The binder covers a mostly helical surface of the target, an ArnR1-like winged helix-turn-helix domain-containing protein from Archaea. The surface is a strip of nonpolar side chains with charged residues along its edges, and the binder, a 63-residue miniprotein, lays two helices across it. All structures and binding effects described here come from prediction, not measurement.

Target sequence: MNIRLEENGELPATKPGVSRRRRSWHDILLRILKTAQKGERKTRMMKAVGMSYSQLMRYLSALKEADFISEKSGVWKTTKKGFHVIEACEICQRLVEEVS

Starting binder: MNKELLEILIEELNYIIEVIAIVKKEMKKSGKKKSKELKKELKKLETLEKIFKEVIEKLKKNQ

Backbone model:
């Protein structure tokens, strides 16, 4: 039996931590964008991220609409905006660790 | 509209805003060299904040 959250998804959080609920979706977003940085096909992304085709396509569709990823001839590639998402997460984690 | 993605982006935006506040506080406590280095990172974070706000608004309107 674990720590009871108030079911609001707020950080249970240790000093610099993020919530575990956020980690799940956040991690998926980051893994997709990182996997596609140099261009990647859907089947390899499915394996790299560990999700079904239908789940991956939902994320890819939304990420494409947000202009975080683009698609050309079956190759999905993280856009400059998508790279900013990756950078934000990495910069935030690094700075929090350095400042703390 | 993909509500899951929107929620993730909003959570990330809130995190970016929180880290910006932390960095600004550290800049006030730091010497000139460290403060200038932190300012470069801060500019990146502020650009990302703007990008996230714009994307979130676009996704809400594209509903």
């Amino acid at each position: 039996m674990n720590i009871r959250l108030e079911e609001n998804g707020e950080l249970p959080a240790t000093k610099p931590g993020v919530s575990r609920r956020r980690r799940s979706w956040h991690d998926i977003l980051l893994r997709i964008l990182k996997t596609a940085q140099k261009g990647e096909r859907k089947t390899r992304m499915m394996k790299a991220v560990g999700m079904s085709y239908s789940q991956l396509m939902r994320y890819l569709s939304a990420l494409k609409e947000a202009d975080f990823i683009s698609e050309k001839s079956g190759v999905w590639k993280t856009t400059k905006k998508g790279f900013h998402v990756i950078e934000a997460c990495e910069i935030c984690q690094r700075l929090v660790e350095e400042v703390s | 509209m993909n509500k899951e993605l929107l929620e993730i982006l909003i959570e990330e935006l809130n995190y970016i805003i929180e880290v910006i506040a932390i960095v600004k506080k550290e800049m006030k406590k730091s010497g000139k060299k460290k403060s200038k280095e932190l300012k470069k990172e801060l500019k990146k974070l502020e650009t990302l904040e703007k990008i996230f706000k714009e994307v979130i608004e676009k996704l809400k309107k594209n509903q």

At the start, the binder's first helix runs from target W25 and A62 past H26 to C92, L95 and V99. Its second helix returns along target I91, A88, H84 and F68. Each variant is made from the best design so far, called the parent, and compared with it. Changes always refer to binder positions.

The variant with V to M at position 23 shows essentially unchanged predicted binding. Methionine rests on target L95 just as valine does, so the longer side chain finds no new partner. The pose shifts, trading some contacts for others, and the parent stays.

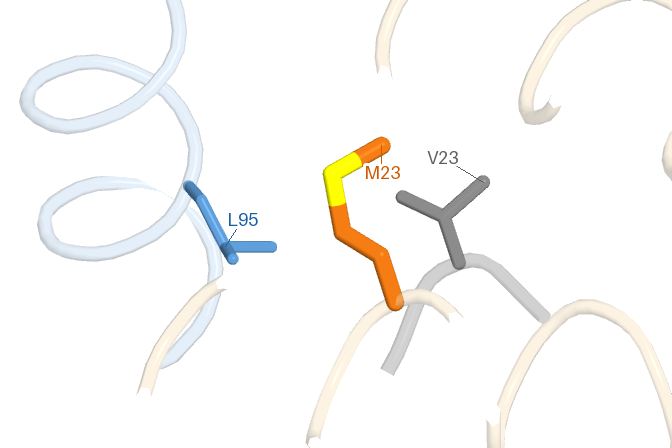
V to M at position 23 beside target L95, with the old side chain gray, the new one orange and the target blue. Each close-up shows one of several predicted models, with close polar atoms joined by dashes; some don't hold up in repeat predictions, and the text doesn't count them.

After M to P at position 1, V to A at 23 and K to A at 28, the binder is predicted to hold the target more tightly. Positions 1 and 28 make no lasting contact before or after, and alanine only grazes target L95. The benefit may be indirect: in a shifted pose, binder Y15 gains target H26, and binder E41 and K44 gain target I91 and E87, respectively, though other contacts go. All three changes carry forward.

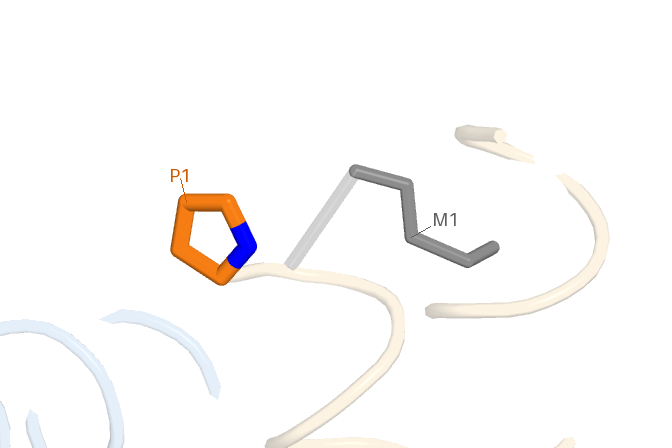
M to P at position 1, with the old binder overlaid on the new pose and no target residue close enough to draw.

According to the prediction, E to K at position 11, V to W at 19, I to Y at 22 and K to Y at 44 together make the binder far worse at holding the target. No reliable pose emerges. In the parent, binder V19 fits against target C92 and L95, and binder K44 pairs with target E87. Tryptophan may crowd the first site, and tyrosine cannot keep the salt bridge at the second.

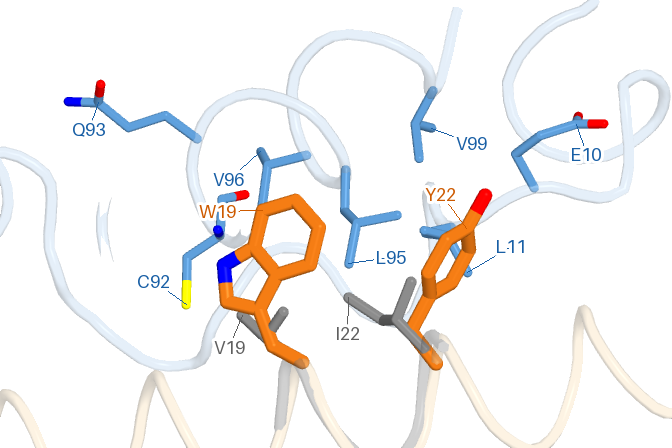
V to W at position 19 and I to Y at 22, overlaid on the parent's pose near target C92, L95, V96 and V99.

The sequence containing V to T at position 19, L to F at 45 and F to Y at 52 is expected to bind far more loosely. Its placement is uncertain, leaving only the old contacts to reason from. These changes add hydroxyls where the parent meets nonpolar target side chains (C92 and L95, F68 and V85) and a ring against target A88 and I91. Any of them could spoil the fit.

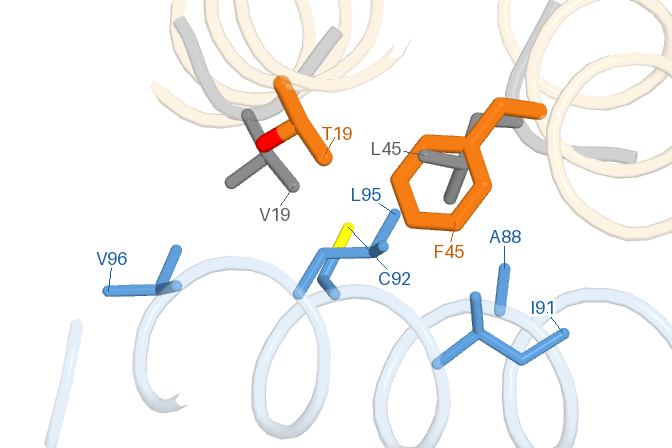
L to F at position 45 and V to T at 19, with target A88, I91, C92 and L95.

Changing I to R at position 8 is likely an improvement in binding. Arginine keeps the contact with target W25, and binder L9 joins it as the pose adjusts. A long aliphatic stem ending in a flat cation generally suits a tryptophan ring, which may explain the gain. This variant becomes the parent.

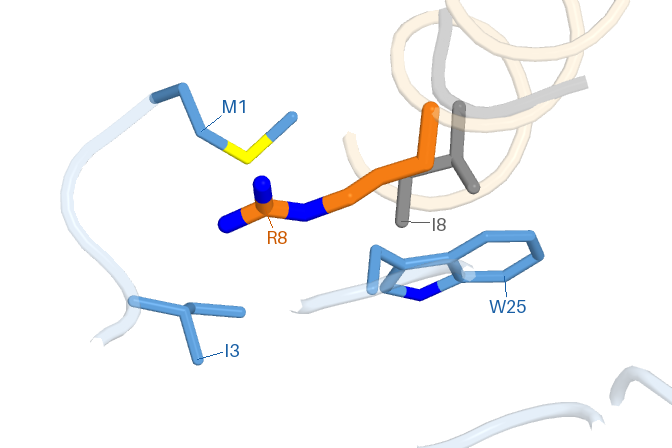
I to R at position 8, with target M1, I3 and W25.

The variant with E to L at position 4, L to V at 5, K to Y at 34 and E to D at 41 shows greatly reduced predicted binding. Binder positions 4, 34 and 41 lose their salt bridges to target R58, E98 and R94, respectively. Even aspartate, which keeps the charge, seems too short to reach. Valine also lets go of target W25, so there are several plausible causes.

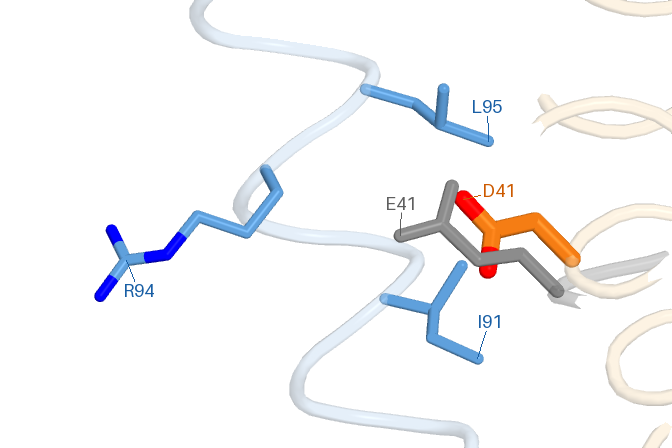
E to D at position 41, with target I91, R94 and L95.

After L to Q at position 5, A to L at 23 and K to L at 58, the modelled hold on the target is much looser. Polar glutamine leaves target W25 and hardly reaches A62, while leucine at 58 cannot make lysine's hydrogen bond to the backbone of target E65. Renewed packing on target L95 from position 23 apparently does not compensate.

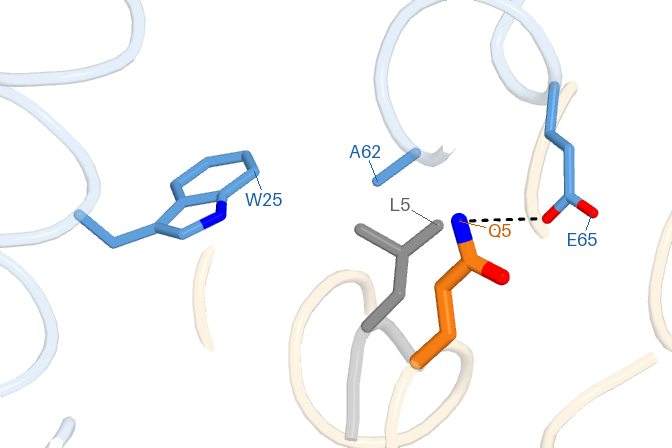
L to Q at position 5, with target W25, A62 and E65.

According to the prediction, L to F at position 5, K to E at 50, V to T at 55 and K to R at 58 make the binder better at holding the target. Phenylalanine keeps target W25 and A62 and adds L63 and A66, apparently filling a nonpolar pocket. Arginine hydrogen-bonds to the backbone of target A66 as well as E65, and binder E54 gains a salt bridge to target K81. Threonine keeps target A66 but loses F68, and position 50 has no steady partner. The four changes share the credit and carry forward.

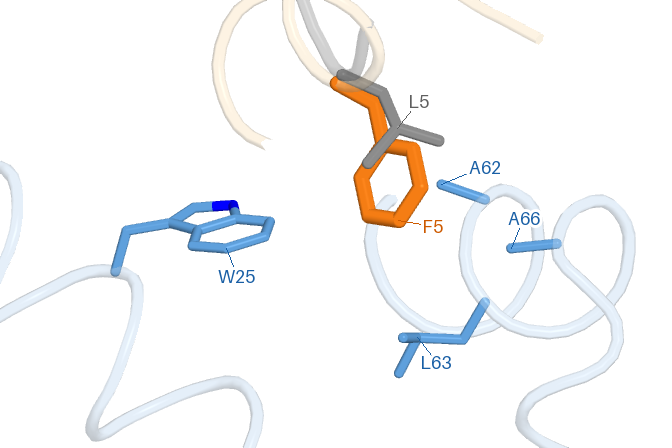
L to F at position 5 among target W25, A62, L63 and A66, with the old binder overlaid on the new pose.

The sequence containing P to R at position 1 and L to Y at 45 is predicted to bind more loosely. Arginine finds no partner, and tyrosine keeps target I91 but loses A88. The pose shifts, moving binder F5 off target A62, L63 and A66 and onto R58 and Y59. As with phenylalanine earlier, a ring at 45 may be too bulky.

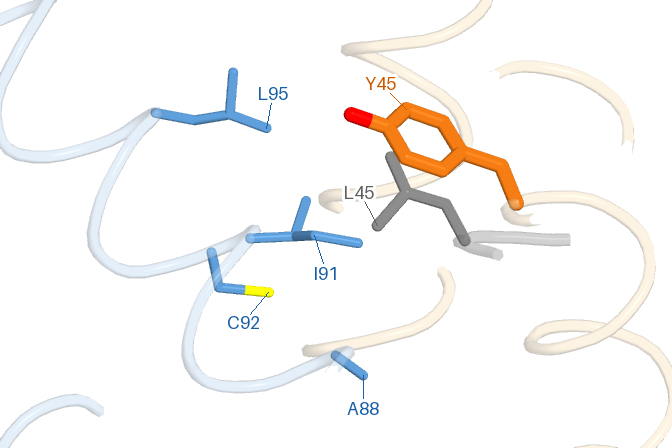
L to Y at position 45, with target A88, I91, C92 and L95.

Combining T to L at position 55 with L to E at 59 is likely a setback for binding. Leucine only brushes target A66, where threonine sits snugly, and glutamate trades packing on target E65 for a salt bridge to target R58. Binder F5 loses target L63 and A66, so the new charge pair may come at the cost of a better pose.

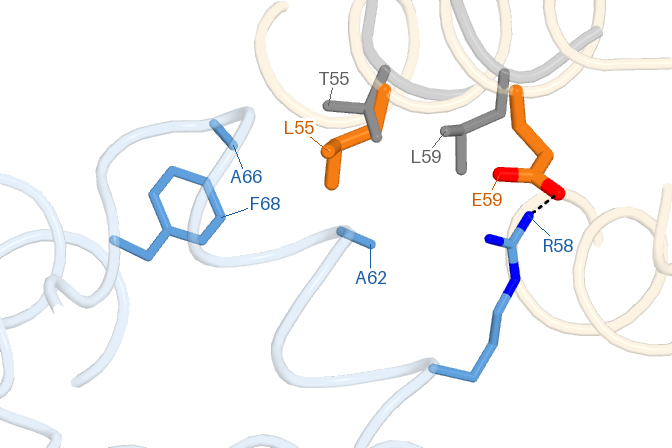
T to L at position 55 and L to E at 59 near target R58, A62, A66 and F68, with the old binder overlaid on the new pose.

The variant with Y to R at position 15 and E to N at 18 shows about the same predicted binding. Arginine gives up tyrosine's packing on target R22 and V96 and puts a like charge near R22. Position 18 stays out of contact, and binder F5 gains target L29. The contacts do not clearly explain this tolerance, and the parent is retained.

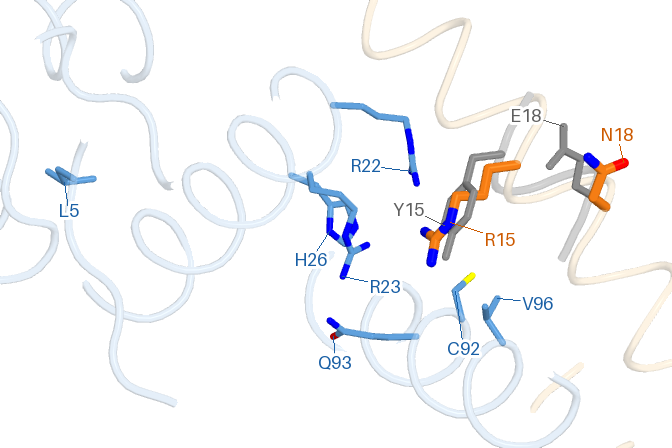
Y to R at position 15 and E to N at 18, with target R22, H26, C92 and V96.

After E to I at position 12, the binder is expected to hold on more loosely. Isoleucine touches target R22, W25 and H26 but cannot make glutamate's hydrogen bond to H26, and binder F5 slides out of its pocket. This single change suggests that a polar anchor here is worth more than extra nonpolar contact.

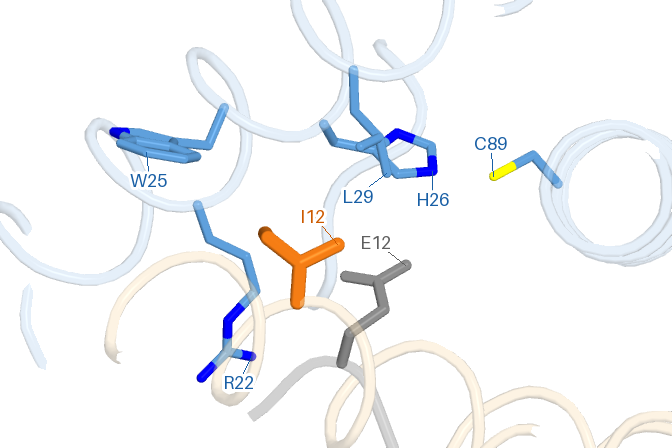
E to I at position 12, with target R22, W25, H26 and L29.

According to the prediction, K to R at position 34 and L to G at 48 make the binder better at holding the target. Arginine preserves the salt bridge to target E98. Glycine gives up most of leucine's contact with target V85 and A88, yet binder T47 gains target H84 and binder Y15 regains target C92. Glycine usually destabilizes a helix, but here less bulk may let the surfaces settle together. Neither change is tested alone, and both carry forward.

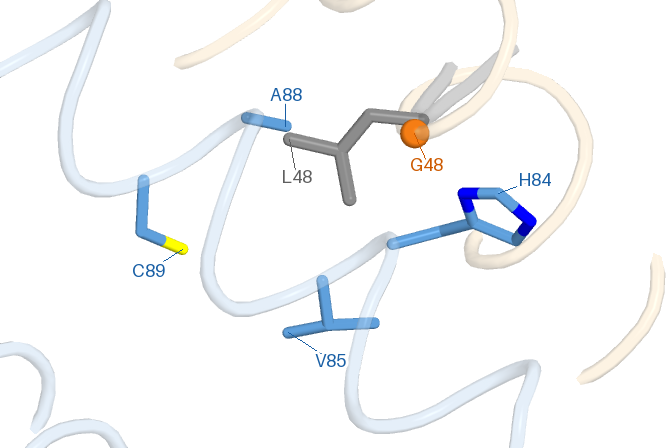
L to G at position 48, with target H84, V85, A88 and C89.

The sequence containing E to G at position 41 and K to L at 44 binds more loosely in the model. The salt bridges to target R94 and E87 both disappear. Leucine still lies on target I91, but glycine scarcely reaches it, and binder F5 is displaced. Long charged side chains seem useful here because they cover the isoleucine and pair with charges beside it.

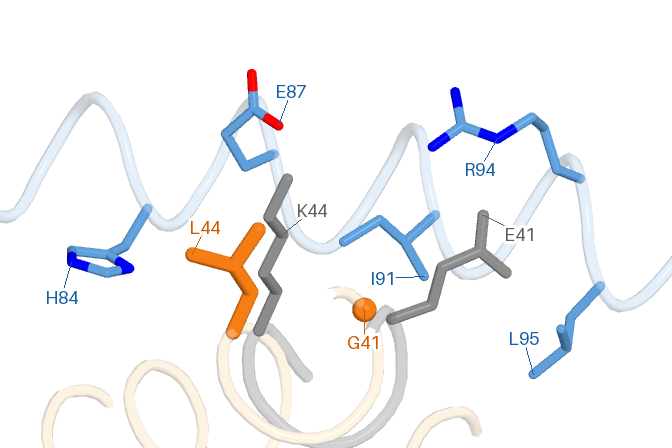
K to L at position 44 and E to G at 41, with target E87, I91 and R94.

The combination of E to I at position 12, I to V at 16 and I to T at 51 is likely a step back for binding. The hydrogen bond to target H26 is lost again, and the smaller threonine keeps target K81 but drops F68 and H84. Valine picks up target C89, but binder F5 still leaves its pocket.

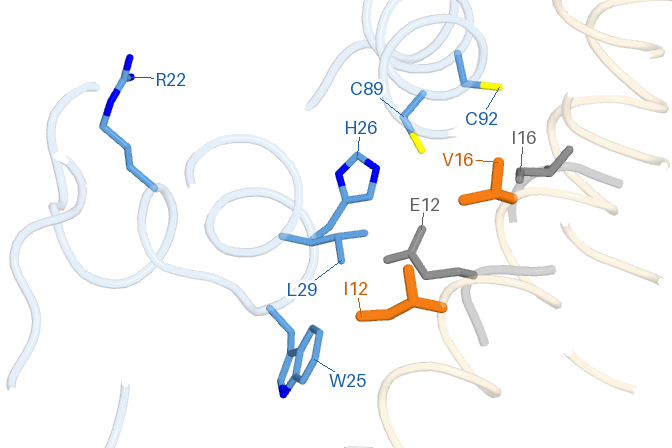
E to I at position 12 and I to V at 16, with target W25, H26, C89 and C92.

The variant with K to R at position 44 shows no real change in predicted binding. Arginine, like lysine, lies across target I91 and pairs with E87, so either long cation appears to serve. The parent keeps its lysine.

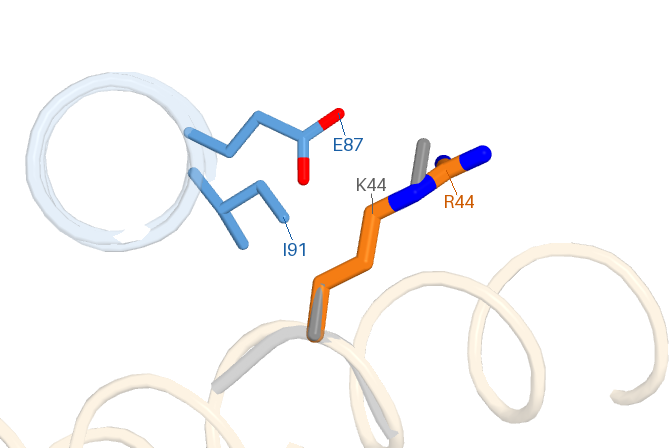
K to R at position 44, with target E87 and I91.

After F to I at position 5 and R to L at 34, the predicted grip is looser. Isoleucine keeps target A62 but exchanges W25, L63 and A66 for R58 and Y59. Leucine loses the salt bridge to target E98, and the first helix loses packing on target C92, L95 and V99. Both ends of the interface seem to suffer.

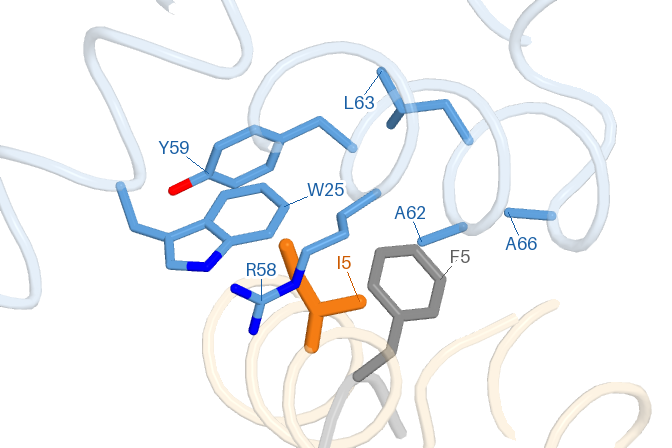
F to I at position 5, with target W25, R58, Y59, A62, L63 and A66.

According to the prediction, N to S at position 2, E to I at 12, I to V at 16 and I to T at 51 make the binder worse at holding the target. Serine loses asparagine's faint touch on target E65. Otherwise the pattern resembles the earlier variant with the other three changes: no hydrogen bond to target H26, less packing from position 51 and a displaced binder F5.

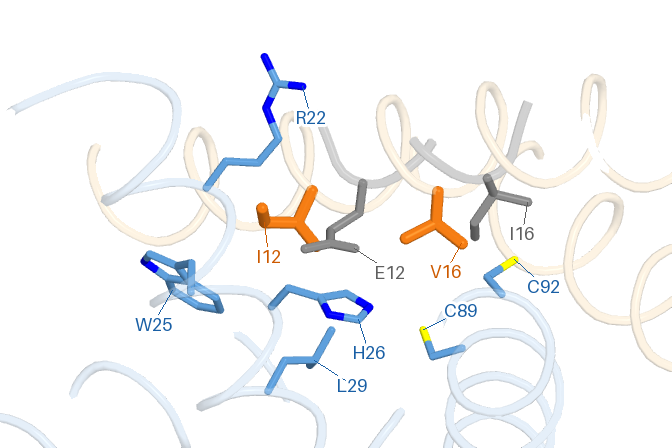
E to I at position 12 and I to V at 16, with target R22, W25, H26 and C89.

The sequence containing E to R at position 4, E to I at 12 and I to T at 51 is predicted to bind far more loosely. No trustworthy pose is found. The changes at 12 and 51 probably cost what they did before. Binder E4 has no steady contact in the parent, so the contacts do not explain the larger drop.

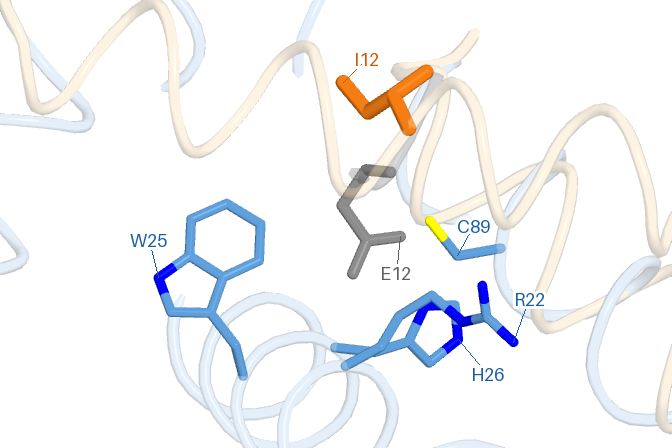
E to I at position 12, overlaid on the parent's pose near target R22, W25, H26 and C89.

The best design is the parent that arose from K to R at position 34 and L to G at 48. It also carries binder P1, F5, R8, A23, A28, E50, T55 and R58. It is predicted to bind far better than the start, with a confidently modelled interface.

Final binder: PNKEFLERLIEELNYIIEVIAIAKKEMAKSGKKRSKELKKELKKLETGEEIFKETIERLKKNQ

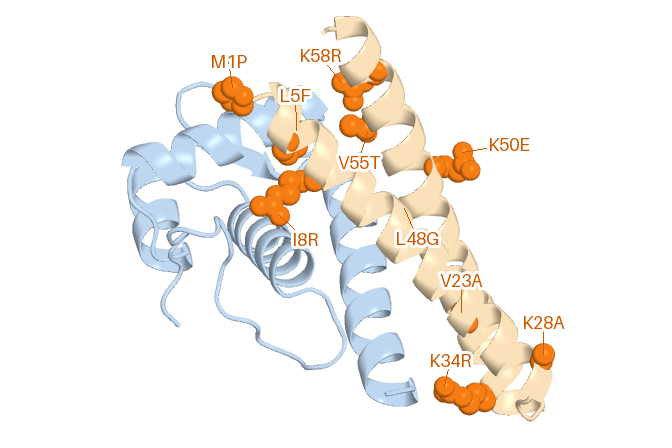
The final complex, with the target pale blue, the binder pale orange and side chains that differ from the start as orange spheres.

On the binder's first helix, the predictions favor phenylalanine at 5 in the pocket of target W25, A62, L63 and A66, arginine at 8 against target W25, and glutamate at 12 bonded to target H26. Along the nonpolar strip, they favor keeping valine at 19, leucine at 45, isoleucine at 51 and phenylalanine at 52, with small residues accommodated at 23 and 48. At the edges, they favor a cation at 34 for target E98, glutamate at 41 for target R94, lysine or arginine at 44 for target E87, and arginine at 58 for the backbone of target E65 and A66.

The predictions argue against smaller or polar residues at 5, rings at 19 or 45, and uncharged replacements for the edge salt bridges, though that evidence comes from grouped changes. The clearest single thing to avoid is trading the hydrogen bond at 12 for nonpolar packing.